Interviewer: The target is coenzyme PQQ synthesis protein D, PqqD, from Streptosporangiaceae, possibly one domain of a longer protein. PqqD is known as a small chaperone that binds the precursor peptide of the cofactor PQQ. The binder is a nanobody of 122 residues.

Target sequence: MSYVRHPQVLWDDVDGQLVLCHTETAQYYELNPMGEKLWRACDGIDLEAMTRLLAETHPEVDLASLAGDVRSYVATLLEENLLCLREG

Starting binder sequence: QVQLQESGGGLVQAGGSLRLSCAKSGRTLGIFYIGWFRQAPGKEREFVAAISWFGDSTNYADSVKGRFTILRDKGMNTAYLQMNSLEPEDTAVYYCAASSSLTSYGGEYDFWGQGTQVTVSS

Modelled complex:
């Protein structure tokens, strides 16, 4: 399974922080640096690739723990309708 | 930007319990940790506990293992530190902090609250 950003979500850098606006719900979100890194990569990426992307800058973190954090983050984005699933 | 506000501090007798709260402002998404630190008068700030905000990983300083529990409620944007079996040596200002780094639970924390005083009398 791979993930893409929801087409109705706009985003822009505001004072060095990425801000998302879901145009259908009028909800606003701020992303931290790791959240932004993953968000920018959500153009047909799967969880394994997202985990590897973060592991490049966090080699001291256990991969299973990192994969769990990524999975939970993605689940939250899906719940908020910020990502869409794309079946392979 | 993340702002943190601690609450729940106070005076408690040795052997008692307190629960500290850390309210996180805004809807910040991403992978990060919430930690608790403490600083007693004349001492350096020390790590107490941390929890991954979206995952299930926790870590504790050896001095508090078995007595303190870190929890979070993602829906209320709040982290908690349940402190049981308090000792006079736990007296300190307790700080909530947030980190976007995954380097060890005692690593670099980017955002800090103002602190809440916990005093444990004998």
């Amino acid at each position: 399974m791979s993930y893409v950003r929801h087409p109705q979500v706009l985003w822009d850098d505001v004072d060095g922080q990425l801000v998302l606006c879901h145009t259908e719900t009028a909800q606003y979100y701020e992303l931290n640096p790791m959240g932004e890194k993953l968000w920018r990569a959500c153009d047909g990426i799967d969880l394994e690739a997202m985990t590897r992307l973060l592991a490049e800058t966090h080699p001291e973190v256990d991969l299973a723990s990192l994969a769990g954090d990524v999975r939970s983050y993605v689940a939250t984005l899906l719940e908020e309708n910020l990502l869409c699933l794309r079946e392979g | 930007q993340v702002q943190l506000q601690e609450s729940g501090g106070g005076l408690v007798q040795a052997g008692g319990s307190l629960r500290l709260s850390c309210a996180k402002s805004g809807r910040t998404l991403g992978i990060f940790y919430i930690g608790w630190f403490r600083q007693a008068p004349g001492k350096e700030r020390e790590f107490v506990a941390a929890i991954s905000w979206f995952g299930d990983s926790t870590n504790y300083a050896d001095s508090v293992k078995g007595r303190f529990t870190i929890l979070r409620d993602k829906g209320m944007n709040t982290a908690y530190l349940q402190m049981n079996s308090l000792e006079p040596e736990d007296t300190a200002v307790y700080y909530c902090a947030a980190s976007s780094s995954l380097t060890s639970y005692g690593g670099e924390y980017d955002f800090w609250g103002q602190g809440t005083q916990v005093t444990v009398s004998s």

What does the site look like?

Designer: It combines a strand, Gln27 to Leu31, with the loop residue Asn32, the helix beginning at Pro33 and Met34, and a helical face running from Ser65 to Glu80. Greasy residues such as Met34, Val70, Tyr73 and Leu77 lie among acidic ones: Glu30, Asp69 and Glu80. The starting binder has no settled pose there. Nothing here comes from the bench; the structures and the verdicts on binding are all computed predictions. Binder numbers simply count along the chain, not by an antibody scheme. Each step is tried on the best design so far, the parent sequence.

Interviewer: The first step is Leu29Arg + Leu102Phe, one swap in CDR1 and one in CDR3. What happens?

Designer: The modelled interface deteriorates, so the parent sequence stays as it is. Neither version is placed reliably, so there are no contacts to compare at either position. Arg29 brings a positive charge and Phe102 an aromatic ring in place of two greasy leucines, but the model doesn't show which matters.

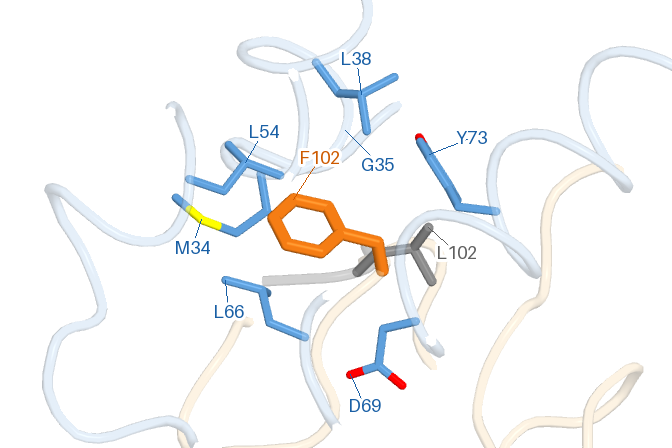
Leu102Phe, with the old side chain in gray, the new one in orange and target residues including Met34, Leu54 and Asp69 in blue. These views use one predicted model apiece and draw its polar contacts as dashes; only those that persist from model to model count as bonds in the text.

Interviewer: Next come two CDR3 swaps together, Ser101Asp + Thr103Pro.

Designer: The modelled interface improves, and both swaps enter the parent sequence. Before them there is no dependable pose to read. Afterwards Asp101 just grazes the target's Met34, while Pro103 makes no lasting contact. Proline restricts a backbone, so it may steady the loop, but the contacts alone don't account for the gain.

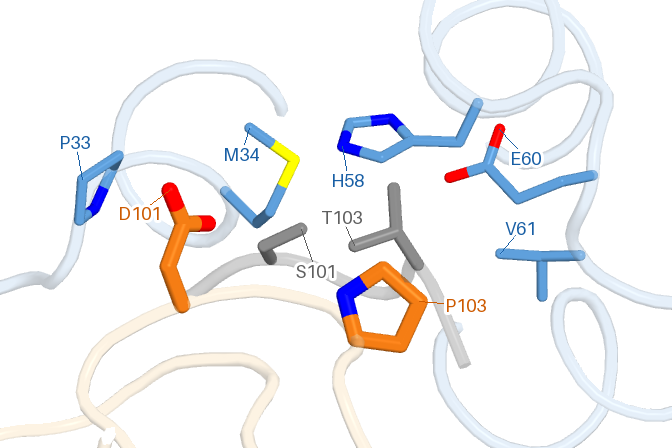
Ser101Asp and Thr103Pro, near the target's Met34, His58 and Glu60.

Interviewer: Now Ser52Arg in CDR2, with Tyr105Pro in CDR3.

Designer: This pair is carried forward too, as the modelled interface improves again. Ser52 hydrogen-bonds to the target's Asp69; Arg52 lies against that same residue and forms a salt bridge with it. Position 105 has no steady contact before or after. Elsewhere Leu29 gains Leu77, while Thr28 loses its hydrogen bond to Glu30 and Ile31 loses Val70 and Tyr73. Pairing a positive side chain with an acidic one probably helps, though the swaps arrive together.

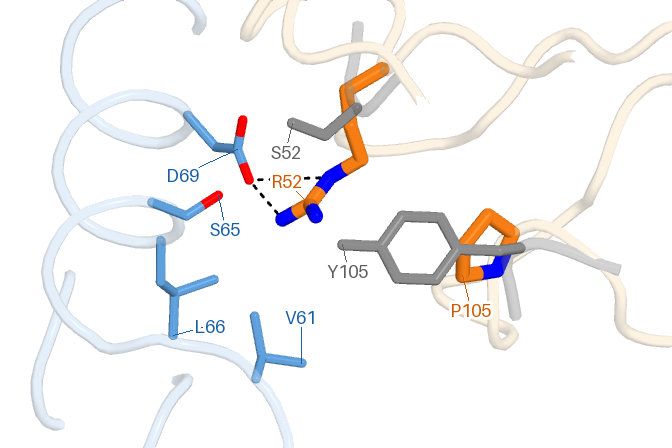
Ser52Arg and Tyr105Pro, with the target's Ser65, Leu66 and Asp69.

Interviewer: Leu29Met in CDR1 and Phe54Tyr in CDR2 are both modest changes. How do they fare?

Designer: The modelled interface improves greatly, and this becomes the parent sequence. Met29 keeps its neighbours Tyr29, Tyr73 and Leu77, trades Leu31 for Thr76, and holds its backbone hydrogen bonds with Glu30 and Asn32. Tyr54 keeps its backbone bond to Ser72 and its place against Thr76, and adds contact with Ser72 and Tyr73. Gln1 and Thr28 now hydrogen-bond to Glu30, and Ile31 regains Val70. Both new side chains remain large enough to cover the helix, which may be why they suit it; their shares can't be separated.

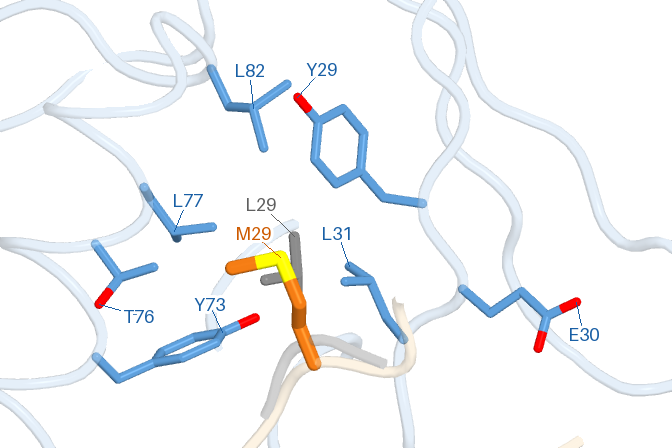
Leu29Met, among the target's Tyr29, Tyr73, Thr76 and Leu77.

Interviewer: Tyr54Asp + Asp101Tyr then puts an acid in CDR2 and an aromatic in CDR3.

Designer: The modelled interface deteriorates sharply, and the parent sequence is kept. In the parent, Tyr54 covers Ser72, Tyr73 and Thr76, and Asp101 hydrogen-bonds to His58. With the swaps, the binder no longer has a reliable position. Asp54 is smaller and charged, so it probably can't replace the ring's cover, but the step doesn't isolate it from Tyr101.

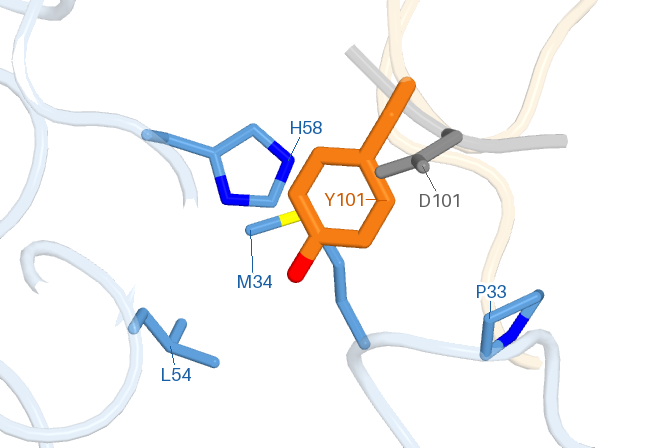
Asp101Tyr, the variant laid onto the earlier design's pose, with the target's Met34, Leu54 and His58.

Interviewer: What about trimming CDR2 with Arg52Gly + Tyr54Val?

Designer: That is a large deterioration of the modelled interface, and neither swap is kept. Gly52 has no lasting contact, so the salt bridge to Asp69 is gone. Val54 keeps the backbone bond to Ser72 and touches Asp69, but loses Tyr73 and Thr76. Further off, Gln1 loses its bond to Glu30, and Arg27 its contact with Tyr29 and its salt bridge to Glu80. New contacts from Thr28, Met29 and Ile31 don't make up for this. The likeliest reading is lost charge and lost bulk together.

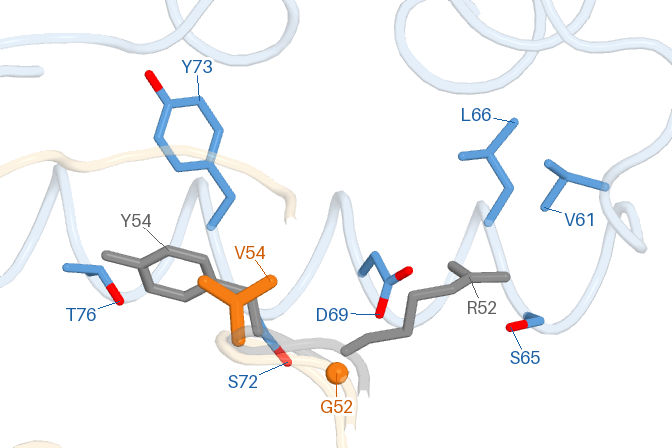
Arg52Gly and Tyr54Val, facing the target's Asp69, Ser72, Tyr73 and Thr76.

Interviewer: Two glycines change next: Gly30Ser in CDR1 and Gly55Tyr in CDR2.

Designer: Again the parent sequence stands, because the modelled interface becomes far worse. Gly30 only brushes Asn32, Gly35 and Tyr73, and Gly55 gives a backbone hydrogen bond to Asp69. After the swaps the pose can't be trusted. Tyr55 adds a great deal of bulk where there was no side chain, which may crowd the contact, but Ser30 could share the blame.

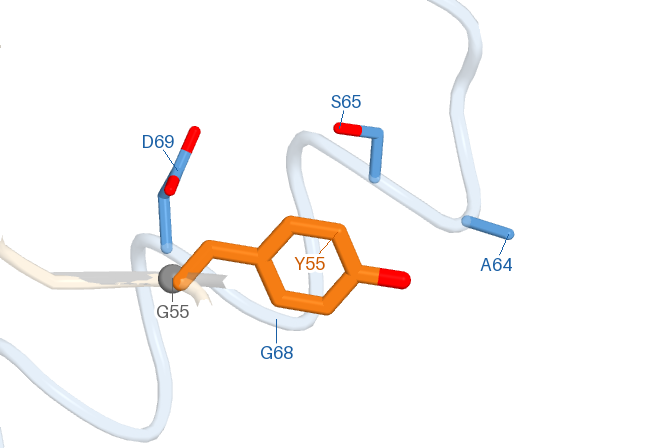
Gly55Tyr, beside the target's Ser65, Gly68 and Asp69.

Interviewer: Thr28Asp + Gly30Ser are neighbours in CDR1. Does the loop accept them?

Designer: Not according to the model: the interface deteriorates sharply and the pair is dropped. Thr28 hydrogen-bonds to Glu30, whereas Asp28 sets a second negative charge near it, which probably repels. Ser30 gains a backbone bond with Glu30 and lies against it. Arg27 picks up Gln27 and Met29 picks up Leu31, but Met29 leaves Tyr29, and Ile31 leaves Met34 and Asp69.

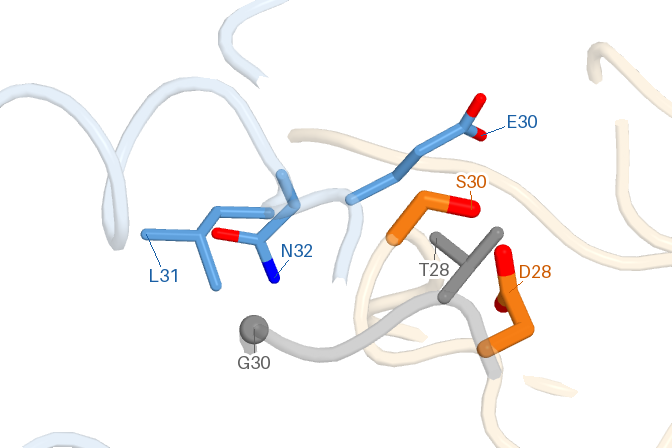
Thr28Asp and Gly30Ser, the old binder laid onto the new pose, near the target's Glu30, Leu31 and Asn32.

Interviewer: Here Gly30Ser returns, paired with Glu108Asp in CDR3.

Designer: The modelled interface is much worse, and nothing is carried over. Position 108 has no steady contact either way. Ser30 makes the same new contacts with Glu30, while Met29 shifts from Tyr29 towards Leu31 and Tyr73, and Phe32 gains Met34. Thr28 loses Glu30, and Ile31 loses Met34. Perhaps even a small side chain at 30 displaces the loop.

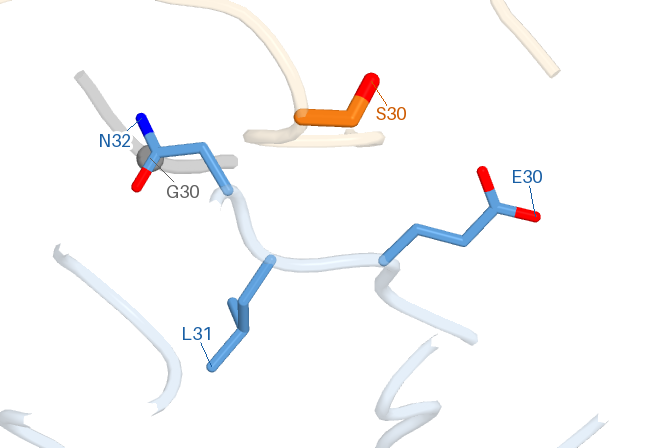
Gly30Ser, the old binder laid onto the new pose, near the target's Glu30, Leu31 and Asn32.

Interviewer: Ile31Ser + Leu102Thr makes two greasy positions polar, one in CDR1 and one in CDR3.

Designer: A steep deterioration in the modelled interface follows, so the parent sequence keeps both originals. Ile31 rests against Met34, Asp69 and Val70 and has a backbone hydrogen bond to Asn32; Leu102 rests against Met34 and Val61. The variant has no dependable pose. Smaller, more polar side chains probably cover this greasy patch less well, though the two losses can't be told apart.

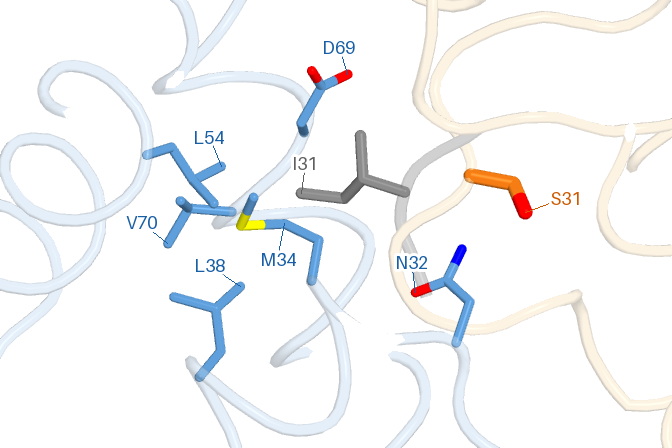
Ile31Ser, with the target's Asn32, Met34, Asp69 and Val70.

Interviewer: And Gly30Ile + Gly55His, larger side chains at both glycines?

Designer: The modelled interface deteriorates severely; the swaps are set aside. The light touches of Gly30 and the backbone bond from Gly55 to Asp69 can no longer be read, because the binder isn't placed with confidence. Added bulk is a plausible cause at either position.

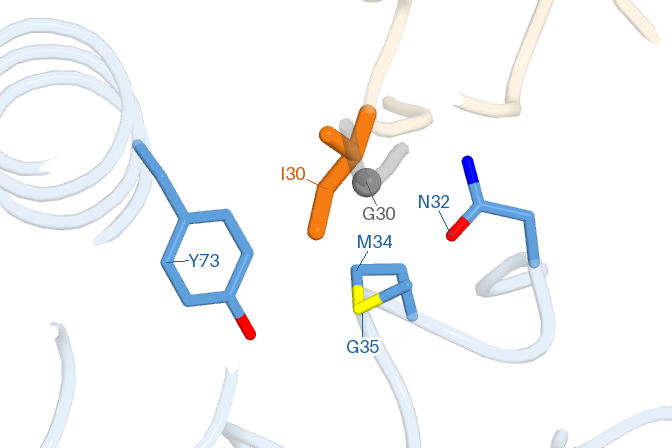
Gly30Ile, close to the target's Asn32, Met34, Gly35 and Tyr73.

Interviewer: Gly30Ser appears with another partner, Ser104Pro in CDR3.

Designer: Here too the modelled interface is far poorer, and the parent sequence doesn't change. Position 104 lacks steady contact before and after. Ser30 again meets Glu30, Met29 moves to Leu31 and Tyr73, and Phe32 reaches Met34. In exchange, Thr28 loses Glu30, and Ile31 loses both Met34 and Asp69. That resembles the other Ser30 poses, so a disturbed loop is again the likely reason.

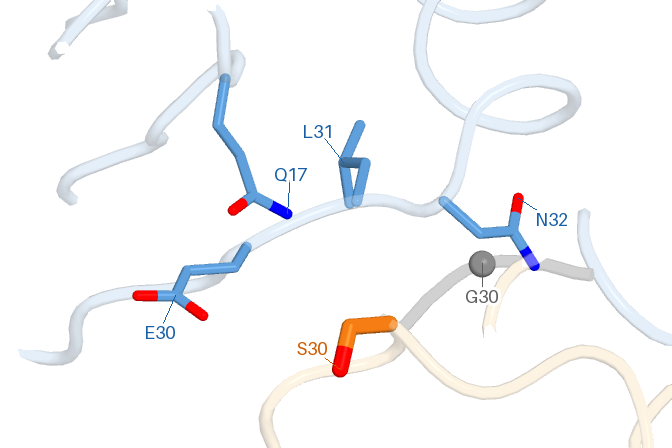
Gly30Ser, the old binder laid onto the new pose, with the target's Gln17, Glu30, Leu31 and Asn32.

Interviewer: Thr28Pro + Phe32Leu stays within CDR1. What is the result?

Designer: The modelled interface deteriorates greatly, and the parent sequence remains. Thr28 normally bonds to Glu30, while Phe32 merely skims Asn32. Neither replacement has a trustworthy pose. Proline lacks threonine's hydroxyl, so losing that bond is one possible reason, but Leu32 changes at the same time.

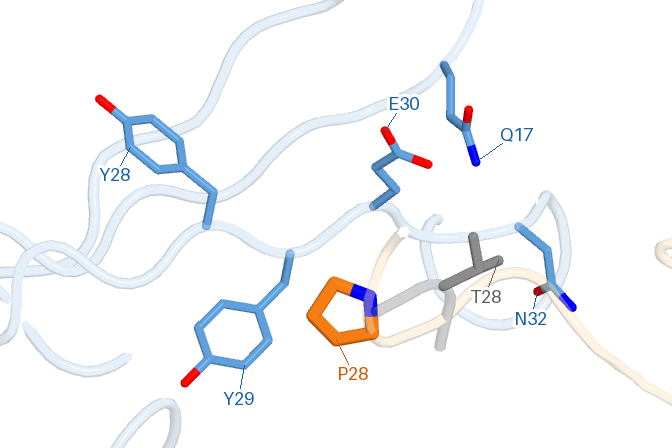
Thr28Pro, the variant laid onto the earlier design's pose, near the target's Tyr29, Glu30 and Asn32.

Interviewer: Arg52Leu + Asp56Pro removes two charges from CDR2.

Designer: The modelled interface deteriorates, plainly but less than in many other steps, and the swaps aren't adopted. Leu52 still lies against Asp69 but can't form the salt bridge. Pro56 skims Ser72, where Asp56 has no steady contact. Gln1 loses Glu30, and Arg27 loses Tyr29 and Glu80, while Thr28, Met29 and Gly30 gain Asn32, Leu31 and Tyr73 respectively. The missing positive charge at 52 is a reasonable suspect.

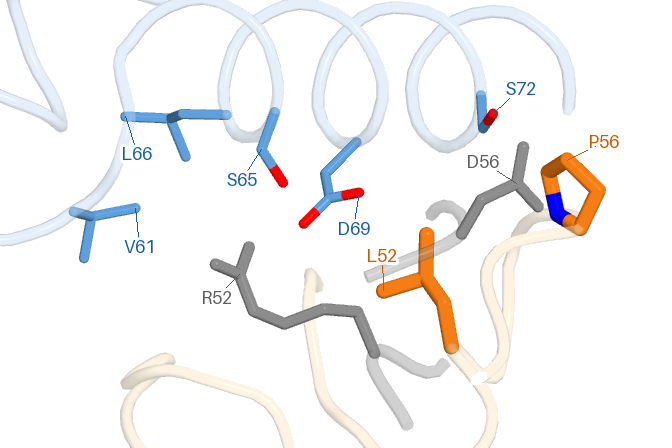
Arg52Leu and Asp56Pro, with the target's Ser65, Asp69 and Ser72.

Interviewer: How about Met29Ile in CDR1 with Ser100Trp in CDR3?

Designer: The modelled interface gets much worse, so Met29 and Ser100 stay. Met29 spans Tyr29, Tyr73, Thr76 and Leu77, and Ser100 only grazes Asn32 and Pro33. No reliable pose survives the swaps. Ile29 is greasy too, so polarity isn't the issue there; the much larger Trp100 may not fit, but the step can't settle it.

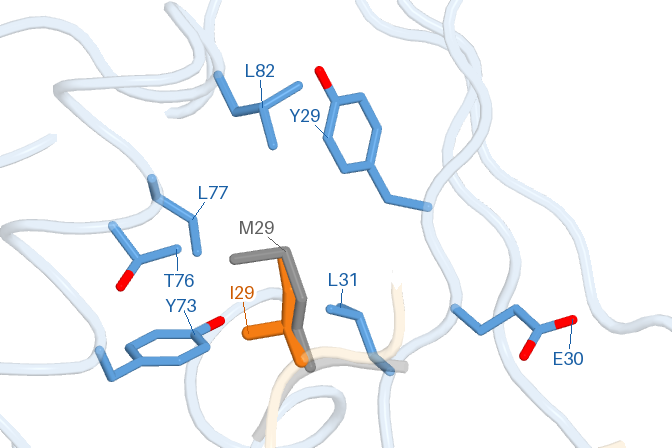
Met29Ile, among the target's Tyr29, Tyr73, Thr76 and Leu77.

Interviewer: Thr28Arg + Arg52Trp moves a positive charge from CDR2 to CDR1.

Designer: The modelled interface deteriorates heavily, and the parent sequence is retained. Thr28's bond to Glu30 and Arg52's salt bridge to Asp69 both give way to an unsettled pose. Trp52 is large but has no positive charge for Asp69, a likely weakness. Arg28 might be expected to suit Glu30, yet the prediction shows no benefit.

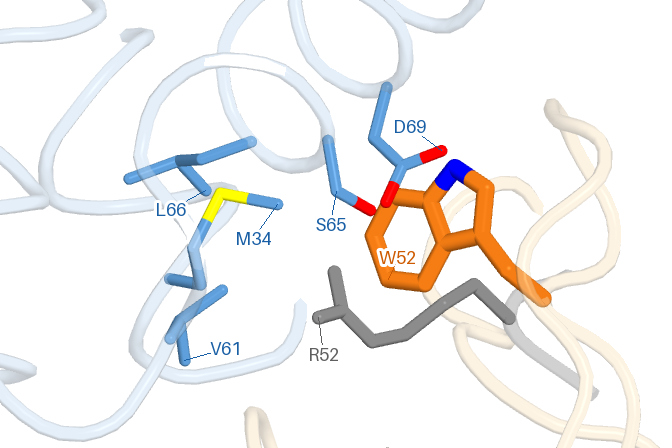
Arg52Trp, with the target's Met34, Leu66 and Asp69.

Interviewer: Then Arg27Met + Phe32Asn, both in CDR1.

Designer: There is a marked deterioration in the modelled interface, and the pair is rejected. Arg27 lies against Tyr29, shares backbone hydrogen bonding with Glu30 and forms a salt bridge with Glu80; Phe32 only skims Asn32. The new pose is too uncertain to read. Met27 can't replace the charge facing Glu80, which probably counts, though Asn32 on the binder may contribute.

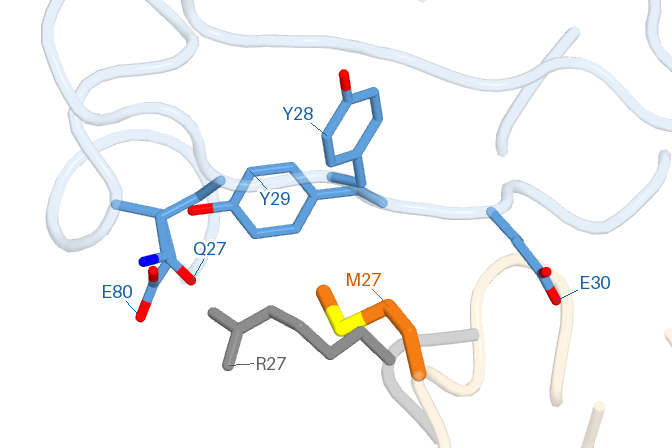
Arg27Met, the variant laid onto the earlier design's pose, near the target's Tyr29, Glu30 and Glu80.

Interviewer: Gly30Ala adds a single methyl, alongside Ser57Ile in CDR2.

Designer: Small as that is, the modelled interface deteriorates strongly, and the parent sequence holds. Ala30 takes up the backbone bond and contact with Glu30 seen with serine. Met29 turns to Leu31 and Tyr73 and Phe32 to Met34, but Gln1 loses Glu30, Arg27 loses Tyr29 and Ile31 loses Met34. Ile57 gives up a faint touch on Ser65. Any side chain at 30 may be too much, although Ile57 isn't ruled out.

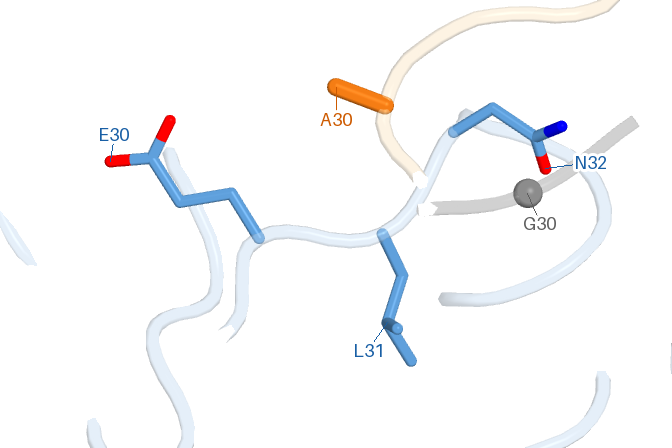
Gly30Ala, the old binder laid onto the new pose, near the target's Glu30, Leu31 and Asn32.

Interviewer: And Ile31Tyr + Arg52Tyr, an aromatic in each of CDR1 and CDR2?

Designer: The modelled interface is far worse, and neither tyrosine is kept. Ile31's contacts with Met34, Asp69 and Val70 and Arg52's salt bridge to Asp69 are replaced by a pose without confidence. Tyr31 is bulkier than isoleucine, and Tyr52 lacks arginine's charge; either could explain it.

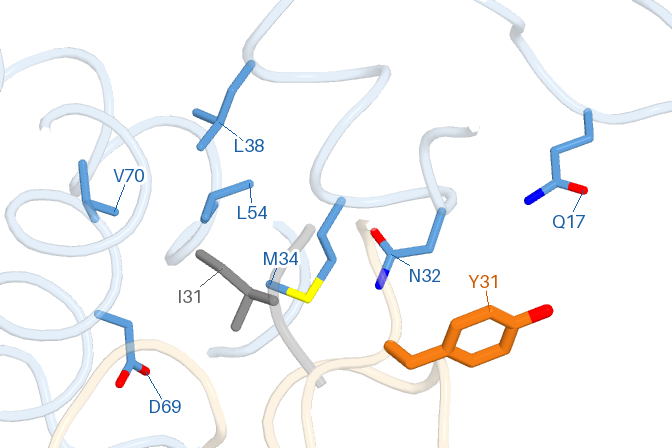
Ile31Tyr, the variant laid onto the earlier design's pose, with the target's Met34, Asp69 and Val70.

Interviewer: Which design stands at the end?

Designer: The one from the fourth step, carrying Leu29Met, Ser52Arg, Phe54Tyr, Ser101Asp, Thr103Pro and Tyr105Pro. Its modelled interface is far better than the starting one, though predicted with only moderate confidence.

Final binder sequence: QVQLQESGGGLVQAGGSLRLSCAKSGRTMGIFYIGWFRQAPGKEREFVAAIRWYGDSTNYADSVKGRFTILRDKGMNTAYLQMNSLEPEDTAVYYCAASSDLPSPGGEYDFWGQGTQVTVSS

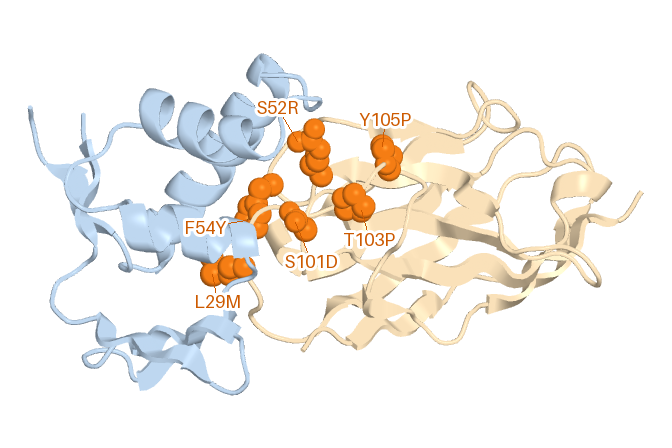
The whole final complex, target in pale blue and binder in pale orange, with the side chains that differ from the start as orange spheres.

Interviewer: So what does this target want from a binder?

Designer: The predictions favor a CDR1 and CDR2 surface that is greasy in the middle and positive where the target is acidic. At 29, a long, greasy side chain such as methionine covers Tyr29, Tyr73 and Leu77. At 31, isoleucine suits Met34 and Val70, while the serine and tyrosine variants both fare badly. Arginine is favored at 52 for Asp69 and at 27 for Glu80. Tyrosine at 54 covers the helix better than aspartate or valine seems to. In CDR3, Leu102 and Asp101 add contacts with Met34, Val61 and His58.

Glycine looks best left alone at 30, where serine, alanine and isoleucine all accompany large losses, and at 55, where tyrosine and histidine do. Thr28 is also best kept: aspartate, proline and arginine all fail there. What to avoid, then, is bulk at those glycines, a negative charge near Glu30, and the loss of positive charge opposite Asp69 or Glu80. Every step changes two residues at once, so these remain well-supported suspicions rather than isolated effects.